The target is subunit F of the archaeal/vacuolar-type H+-ATPase from Acidilobales.

Target sequence: MIKLSSEGKLIVIGDRQSANLFKLAGITIIDANNQKEAEEGLKKAKEKGGTLAIILKHIVDDEASLRNLANSLNITLLILPTKWVKAEPINIDKLLAKALGMG

Starting minibinder sequence: SKLLRVAKVLRKWMKKGGSLSIFLIPTYGVWIAANGGEEEEDDEYLTEDERELKRLAKAAMKKHPKAAKDILREAKRP

Here is the predicted structure of the unmutated complex.
Amino acid sequence: MIKLSSEGKLIVIGDRQSANLFKLAGITIIDANNQKEAEEGLKKAKEKGGTLAIILKHIVDDEASLRNLANSLNITLLILPTKWVKAEPINIDKLLAKALGMG
Amino acid sequence: SKLLRVAKVLRKWMKKGGSLSIFLIPTYGVWIAANGGEEEEDDEYLTEDERELKRLAKAAMKKHPKAAKDILREAKRP
């Protein structure tokens, strides 16, 4: 079980299009479009006080490298797929409303 | 717009609660939408990271039922 501090900050790292829904929900995002930028993003997340980082999987080439870096920074890392990358932008409102419906 | 209304409710609860766990509710919701709009019931078909997000979000919803209810209400509003 991953231990999560209740006093930390959640940060989402990914491309602007995929991360914008998180930003609208008030979650801090860091723009990253490839593996190198994701690695830089983890370092920026640490500087911003991040303790849990979500990296969007479609920008990731090497998961092990990102997990090792996150561990060295004491950041809990989740690497999550995002299928809406191919969705048209006009559907973002609909996706968010559906997701927040929670069942 | 609907997204702006939902964002305002989230910001209200984030100011009031201040804990990391309340951010997990909208994060899980966005992730479900990205994966086809339905919660995966069988954990065997989720990656370890997806299972952990689900676990954390479910715990957050139990801890913050009013926030979860408020967010859902705004999401259903026309």

All structures and binding effects described here are computed predictions, and none is a measurement.

The first mutant changes binder Ser19 to Thr and Phe23 to Ala, and computed binding goes up. In the loop before helix 2, Ser19 only grazes target Ser6, whereas Thr19 hydrogen bonds to the backbone of target Gly8. On helix 2, Phe23 rests against target Leu10, while Ala23 just reaches that residue and target Ile27. Binder Trp31 and Asn35 also gain hydrogen bonds to the backbone of target Pro81. Removing the ring may let the helix settle, though neither substitution is tested alone. Both are carried forward.

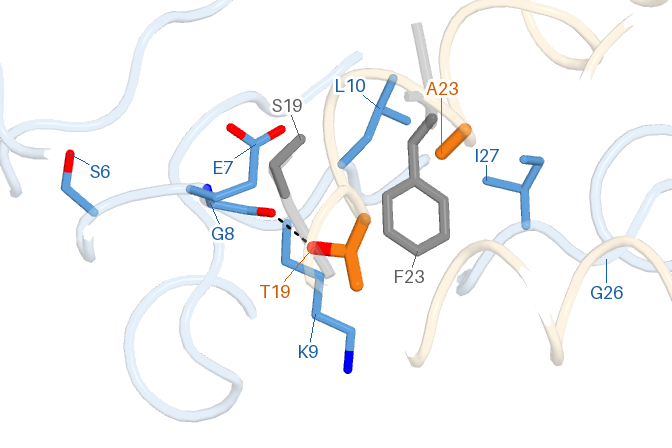
Ser19 to Thr and Phe23 to Ala near target Gly8, Leu10 and Ile27, with old side chains gray, new ones orange and target residues blue. The close-ups each come from a single predicted structure, whose polar contacts are dashed; a bond that most other predictions lack is treated as absent in the text.

With binder Ile25 to Trp and Asp49 to Ala, computed binding goes down sharply. Ile25 lies at the fringe of target Ala99 and Leu100. Asp49, on helix 3, forms a salt bridge with target Arg67, leans on Leu78 and hydrogen bonds to the Ile79 backbone. The mutant cannot be placed reliably on the target, so its contacts are unknown. Either the lost carboxylate or the bulky indole could be responsible, and both substitutions are dropped.

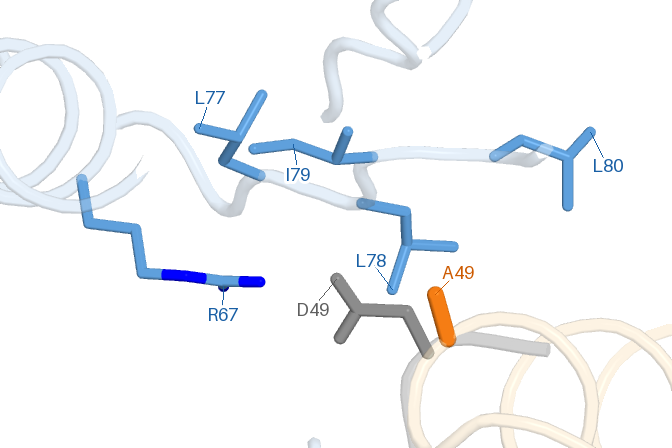
Asp49 to Ala, with target Arg67, Leu78 and Ile79.

Changing binder Leu4 to Glu and Thr19 to Asp leaves computed binding about the same. Position 4, on helix 1, has no lasting target contact with either side chain. Asp19 gives up the hydrogen bond to target Gly8 and only brushes Ser6, which suggests that this bond is not essential. Neither substitution is kept.

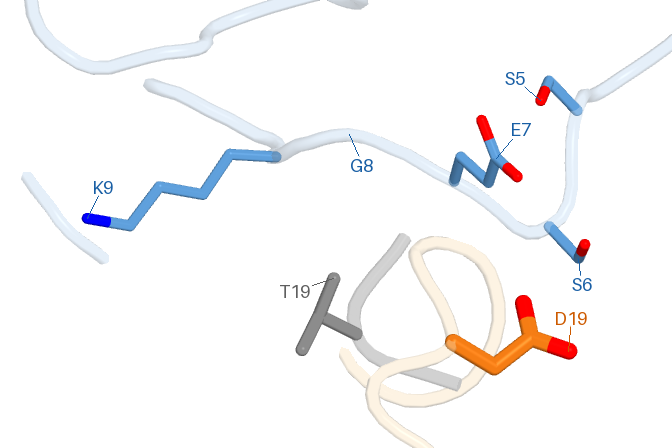
Thr19 to Asp beside target Ser6, Glu7 and Gly8.

Binder Val30 to Met, paired with Leu72 to Ile, makes little difference to computed binding. Methionine lies against target Leu21 and Phe22 just as valine does, and Ile72 on helix 4 retains the leucine's contacts with target Ala97, Leu100 and Met102. Binder Leu24 loses target Leu10. Both exchanges preserve hydrophobic character and the same partners, a plausible reason for the flat result. The best design so far stands.

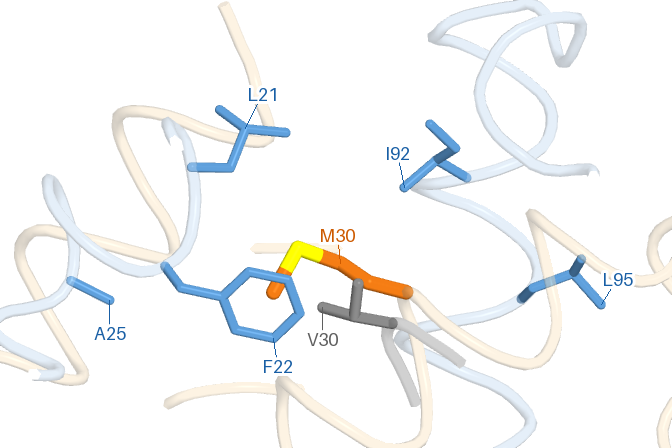
Val30 to Met among target Leu21, Phe22 and Ala25.

The next mutant carries binder Leu20 to Met and Ile25 to Arg, and computed binding goes far down. Leu20 ordinarily sits against target Leu10 and Leu52, but the mutant yields no dependable bound structure for comparison. Both mutants that put a larger residue at position 25 fare badly, so there may be little room beside target Ala99 and Leu100. Each also alters a residue with substantial contacts, however, leaving the cause open. The pair is discarded.

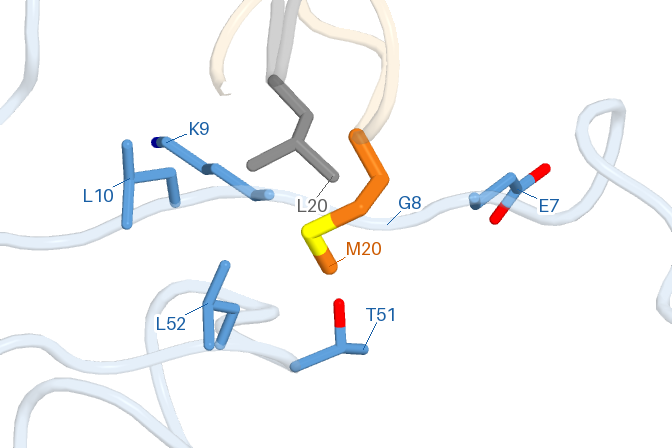
Leu20 to Met, with target Gly8, Leu10 and Leu52.

Combining binder Leu10 to Ala with Val30 to Met sends computed binding up. On helix 1, Ala10 sits against target Ala25, which the leucine only skims, while Met30 keeps target Leu21 and Phe22. The binder shifts, bringing its Leu3, Leu4 and Ala7 onto target Leu21, Leu95 and Leu24, respectively. In exchange, binder Leu3 leaves target Ile92, and binder Leu24 and Thr27 leave target Leu10. Since Met30 brings no gain in its earlier pairing, the smaller residue at position 10 may be what reseats helix 1, although the two could act together. Both join the best design so far.

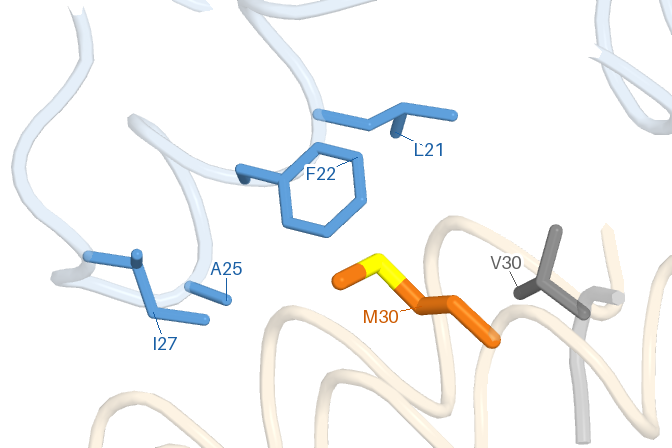
Val30 to Met near target Leu21, Phe22 and Ala25, with the old binder overlaid on the new pose.

When binder Ala23 to Val accompanies Asp49 to Ser, computed binding goes down. Valine adds target Ile27 to the existing contact with target Leu10. Serine preserves the hydrogen bond to the target Ile79 backbone and lies against Leu78 and Ile79, but it cannot form the salt bridge to Arg67. Binder Arg11 also loses target Ala25. The missing charge is a likely cost, though crowding at position 23 may contribute. Neither substitution is retained.

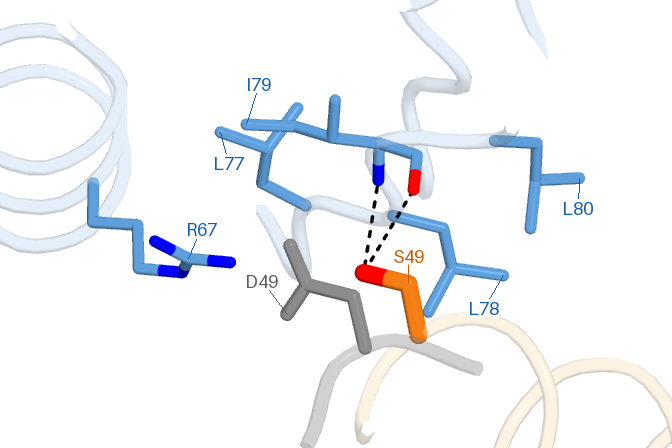
Asp49 to Ser alongside target Arg67, Leu78 and Ile79.

Binder Met14 to Ile and Met30 to Arg together drive computed binding steeply down. Ile14 keeps target Gly26 but loses Ile27. Arg30 still meets target Leu21 and Phe22, placing a charge at a hydrophobic patch where shedding water is probably costly. The binder moves, separating its Leu4 from target Leu95 and its Leu24 from target Leu52, and its Arg11 loses a hydrogen bond to the target Leu24 backbone. Either substitution could contribute, and both are rejected.

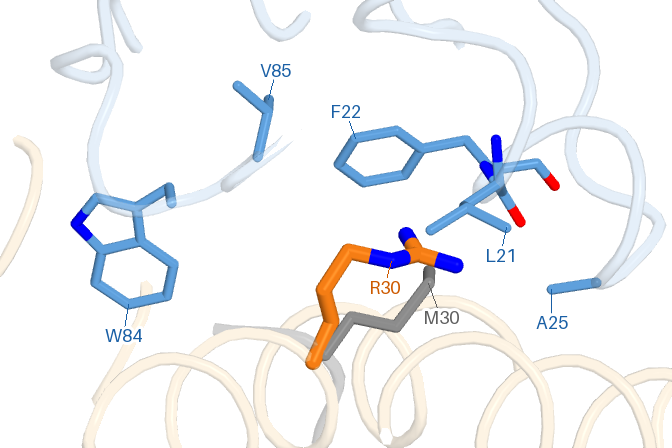
Met30 to Arg near target Leu21, Phe22 and Trp84, with the old binder overlaid on the new pose.

Binder Pro26 to Ala is made alone, and computed binding goes up. Both side chains make only glancing contact with target Ile27, so direct contacts do not explain the gain. Nearby, binder Ala23 now settles against that isoleucine, while binder Ala10 loses target Ala25. Proline lacks the amide hydrogen needed for a helical hydrogen bond, so alanine probably allows a more regular helix 2. The substitution is carried forward.

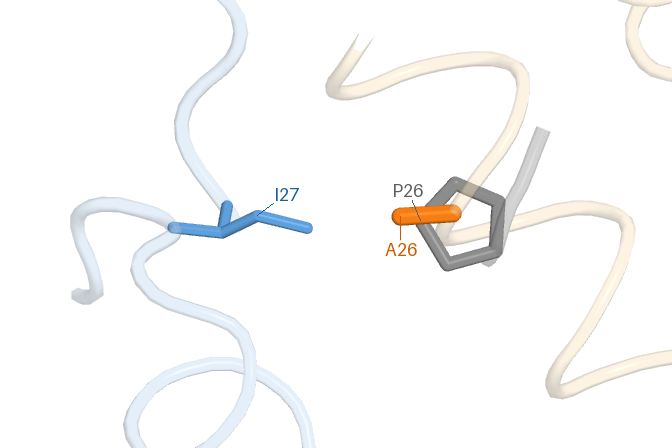
Pro26 to Ala next to target Ile27.

After binder Ser21 to Lys, computed binding holds about level. Ser21 hydrogen bonds to target Glu7 through both backbone and side chain, whereas lysine merely brushes target Leu4 and Ser6. New contacts from binder Ala7 to target Leu21 and from binder Leu24 to target Leu10 may offset the loss. Serine stays.

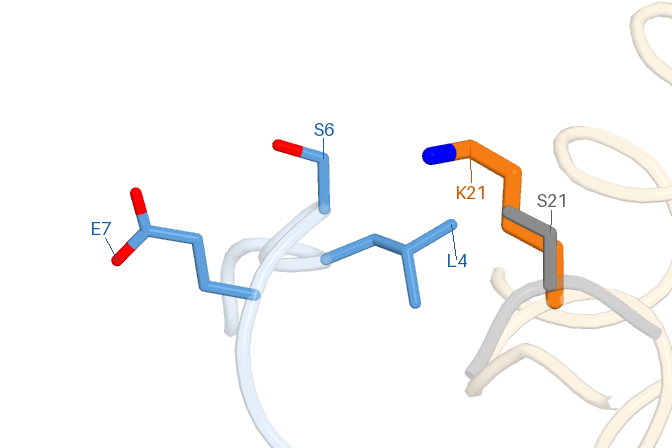
Ser21 to Lys, with target Leu4, Ser6 and Glu7.

Changing binder Arg11 to Lys on helix 1 has no clear effect on computed binding. Lysine keeps the contacts with target Ala25 and Gly26 but lacks arginine's hydrogen bond to the target Lys23 backbone. Either long, positive side chain seems adequate, and the best design so far keeps arginine.

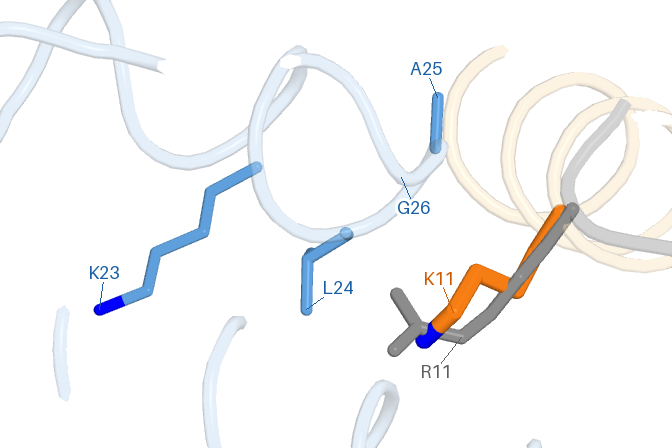
Arg11 to Lys beside target Lys23, Ala25 and Gly26.

With binder Ser21 to His, computed binding is essentially unchanged. The ring rests on target Leu4, replacing the serine's hydrogen bonds to target Glu7. The trade appears roughly even and is not adopted.

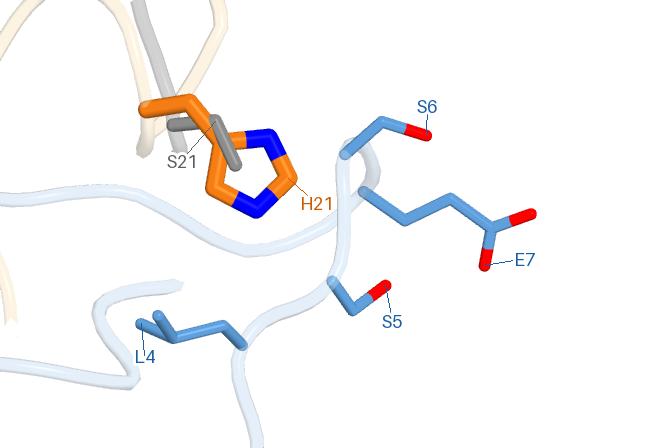
Ser21 to His near target Leu4 and Glu7.

Binder Leu24 to Arg brings computed binding down. From helix 2, the leucine nestles against Leu52 on a target strand, while arginine makes only marginal contact with target Leu10 and Leu52. Binder Ala23 also loses target Ile27. New contacts from binder Thr27, Asp49 and Leu56 to target Ile54, Ile79 and Leu52, respectively, do not make up the difference. This single substitution suggests that the leucine-lined surface is a poor home for a charge, and Leu24 remains.

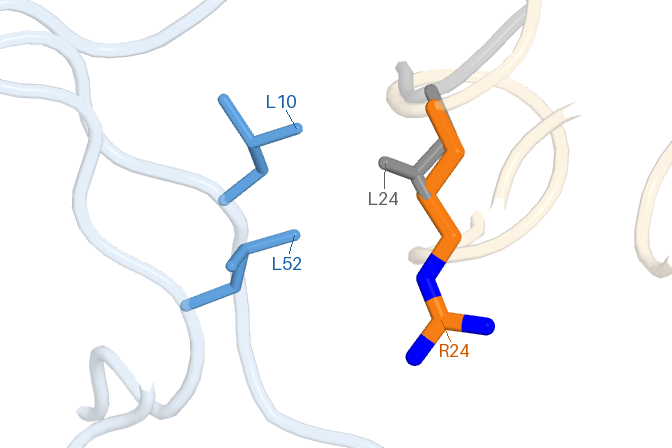
Leu24 to Arg, with target Leu10 and Leu52.

For binder Asn35 to Arg on helix 2, computed binding stays about where it is. Asparagine just reaches target Lys83, and arginine finds no consistent partner. Contacts shuffle elsewhere, with target Trp84 gaining binder Trp31 and losing binder Leu3, among other changes. Position 35 looks peripheral, and the substitution is left out.

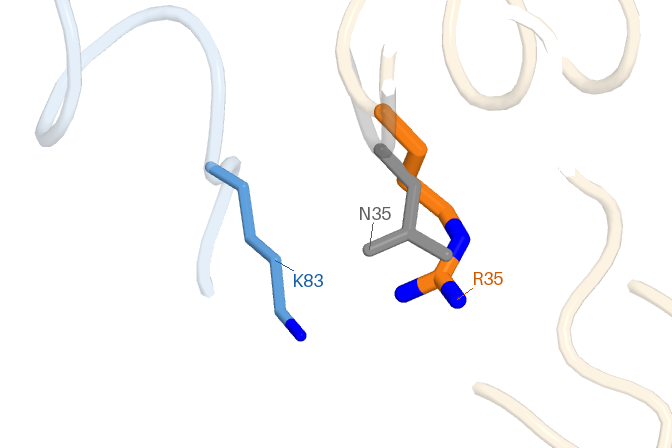
Asn35 to Arg and target Lys83.

Pairing binder Leu20 to Val with Ala23 to Met makes computed binding go down. Leucine fits against target Gly8, Leu10 and Leu52, whereas the shorter valine only skims Ser5, Gly8 and Leu10. Met23 meets target Leu10 and Ile27 as alanine does, so its bulk wins no new partner. Lost reach at position 20, crowding at position 23 or both could explain the drop. Neither is kept.

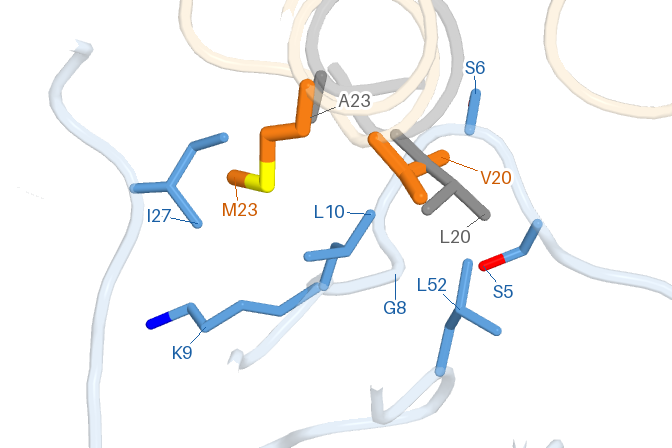
Leu20 to Val and Ala23 to Met among target Gly8, Leu10, Ile27 and Leu52.

In the mutant with binder Ser1 to Ile and Leu3 to Tyr, computed binding goes down by a large margin. Position 1 has no stable target contact in either form, and Tyr3 lies against target Leu21 and Trp84 as leucine does. Binder Met30 loses target Ala25, but the contacts hardly account for so large a fall. The bigger, more polar tyrosine may fit poorly, though it is not tested alone. Both substitutions are set aside.

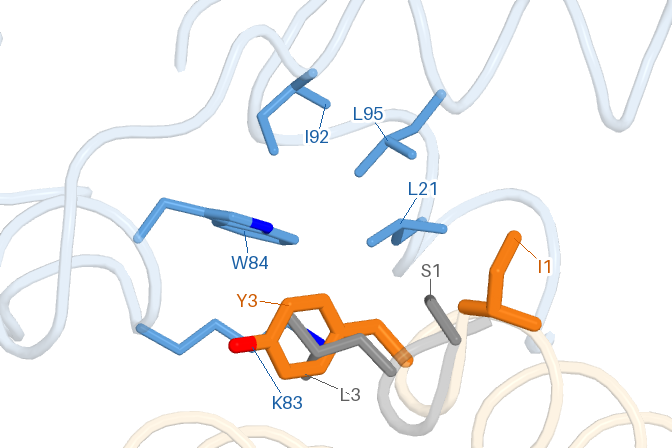
Ser1 to Ile and Leu3 to Tyr, with target Leu21, Trp84 and Ile92.

Binder Ser21 to Gln leaves computed binding much as before. Glutamine forfeits the hydrogen bonds to target Glu7 and only grazes target Ser6. With lysine and histidine also tolerated here, those bonds appear to add little. Serine is retained.

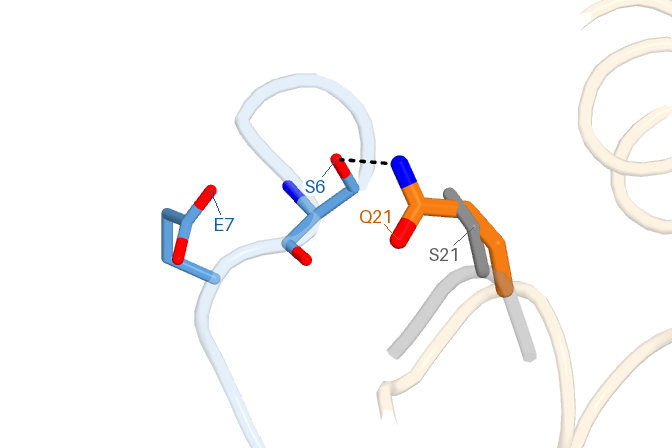
Ser21 to Gln beside target Ser6 and Glu7.

The best design overall is the Pro26 to Ala mutant, which also carries Leu10 to Ala, Ser19 to Thr, Phe23 to Ala and Val30 to Met. Its computed binding is far above that of the starting design, and its interface is predicted with confidence.

Its sequence: SKLLRVAKVARKWMKKGGTLSIALIATYGMWIAANGGEEEEDDEYLTEDERELKRLAKAAMKKHPKAAKDILREAKRP

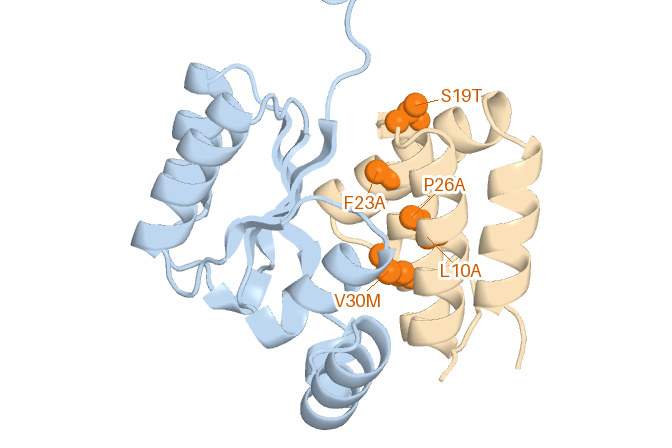
The whole final complex, with the target pale blue, the binder pale orange and side chains that differ from the start as orange spheres.

The predictions favor a binder that covers two hydrophobic areas of this target. Binder Leu20 and Leu24 cover the strand surface formed by target Leu10 and Leu52, with a small Ala23 beside target Ile27. Binder Leu3, Leu4, Ala7, Thr27, Met30 and Ala34 cover the helical surface of target Leu21, Phe22, Leu24, Ala25 and Trp84. Largely nonpolar side chains suit both areas. Alanine is preferred to proline at binder position 26, and alanines at positions 10 and 23 each belong to a favorable pair. On helix 3, the predictions support keeping Asp49 opposite target Arg67 and the Ile79 backbone. Binder positions 21 and 35 accept other polar residues, and position 11 takes arginine or lysine.

The clearest things to avoid in the binder are arginine at position 24 and proline within helix 2. Paired substitutions, where blame is less certain, also argue against arginine at 30, tyrosine at 3, tryptophan or arginine at 25, replacing Leu20, enlarging Ala23 and removing the negative charge at 49.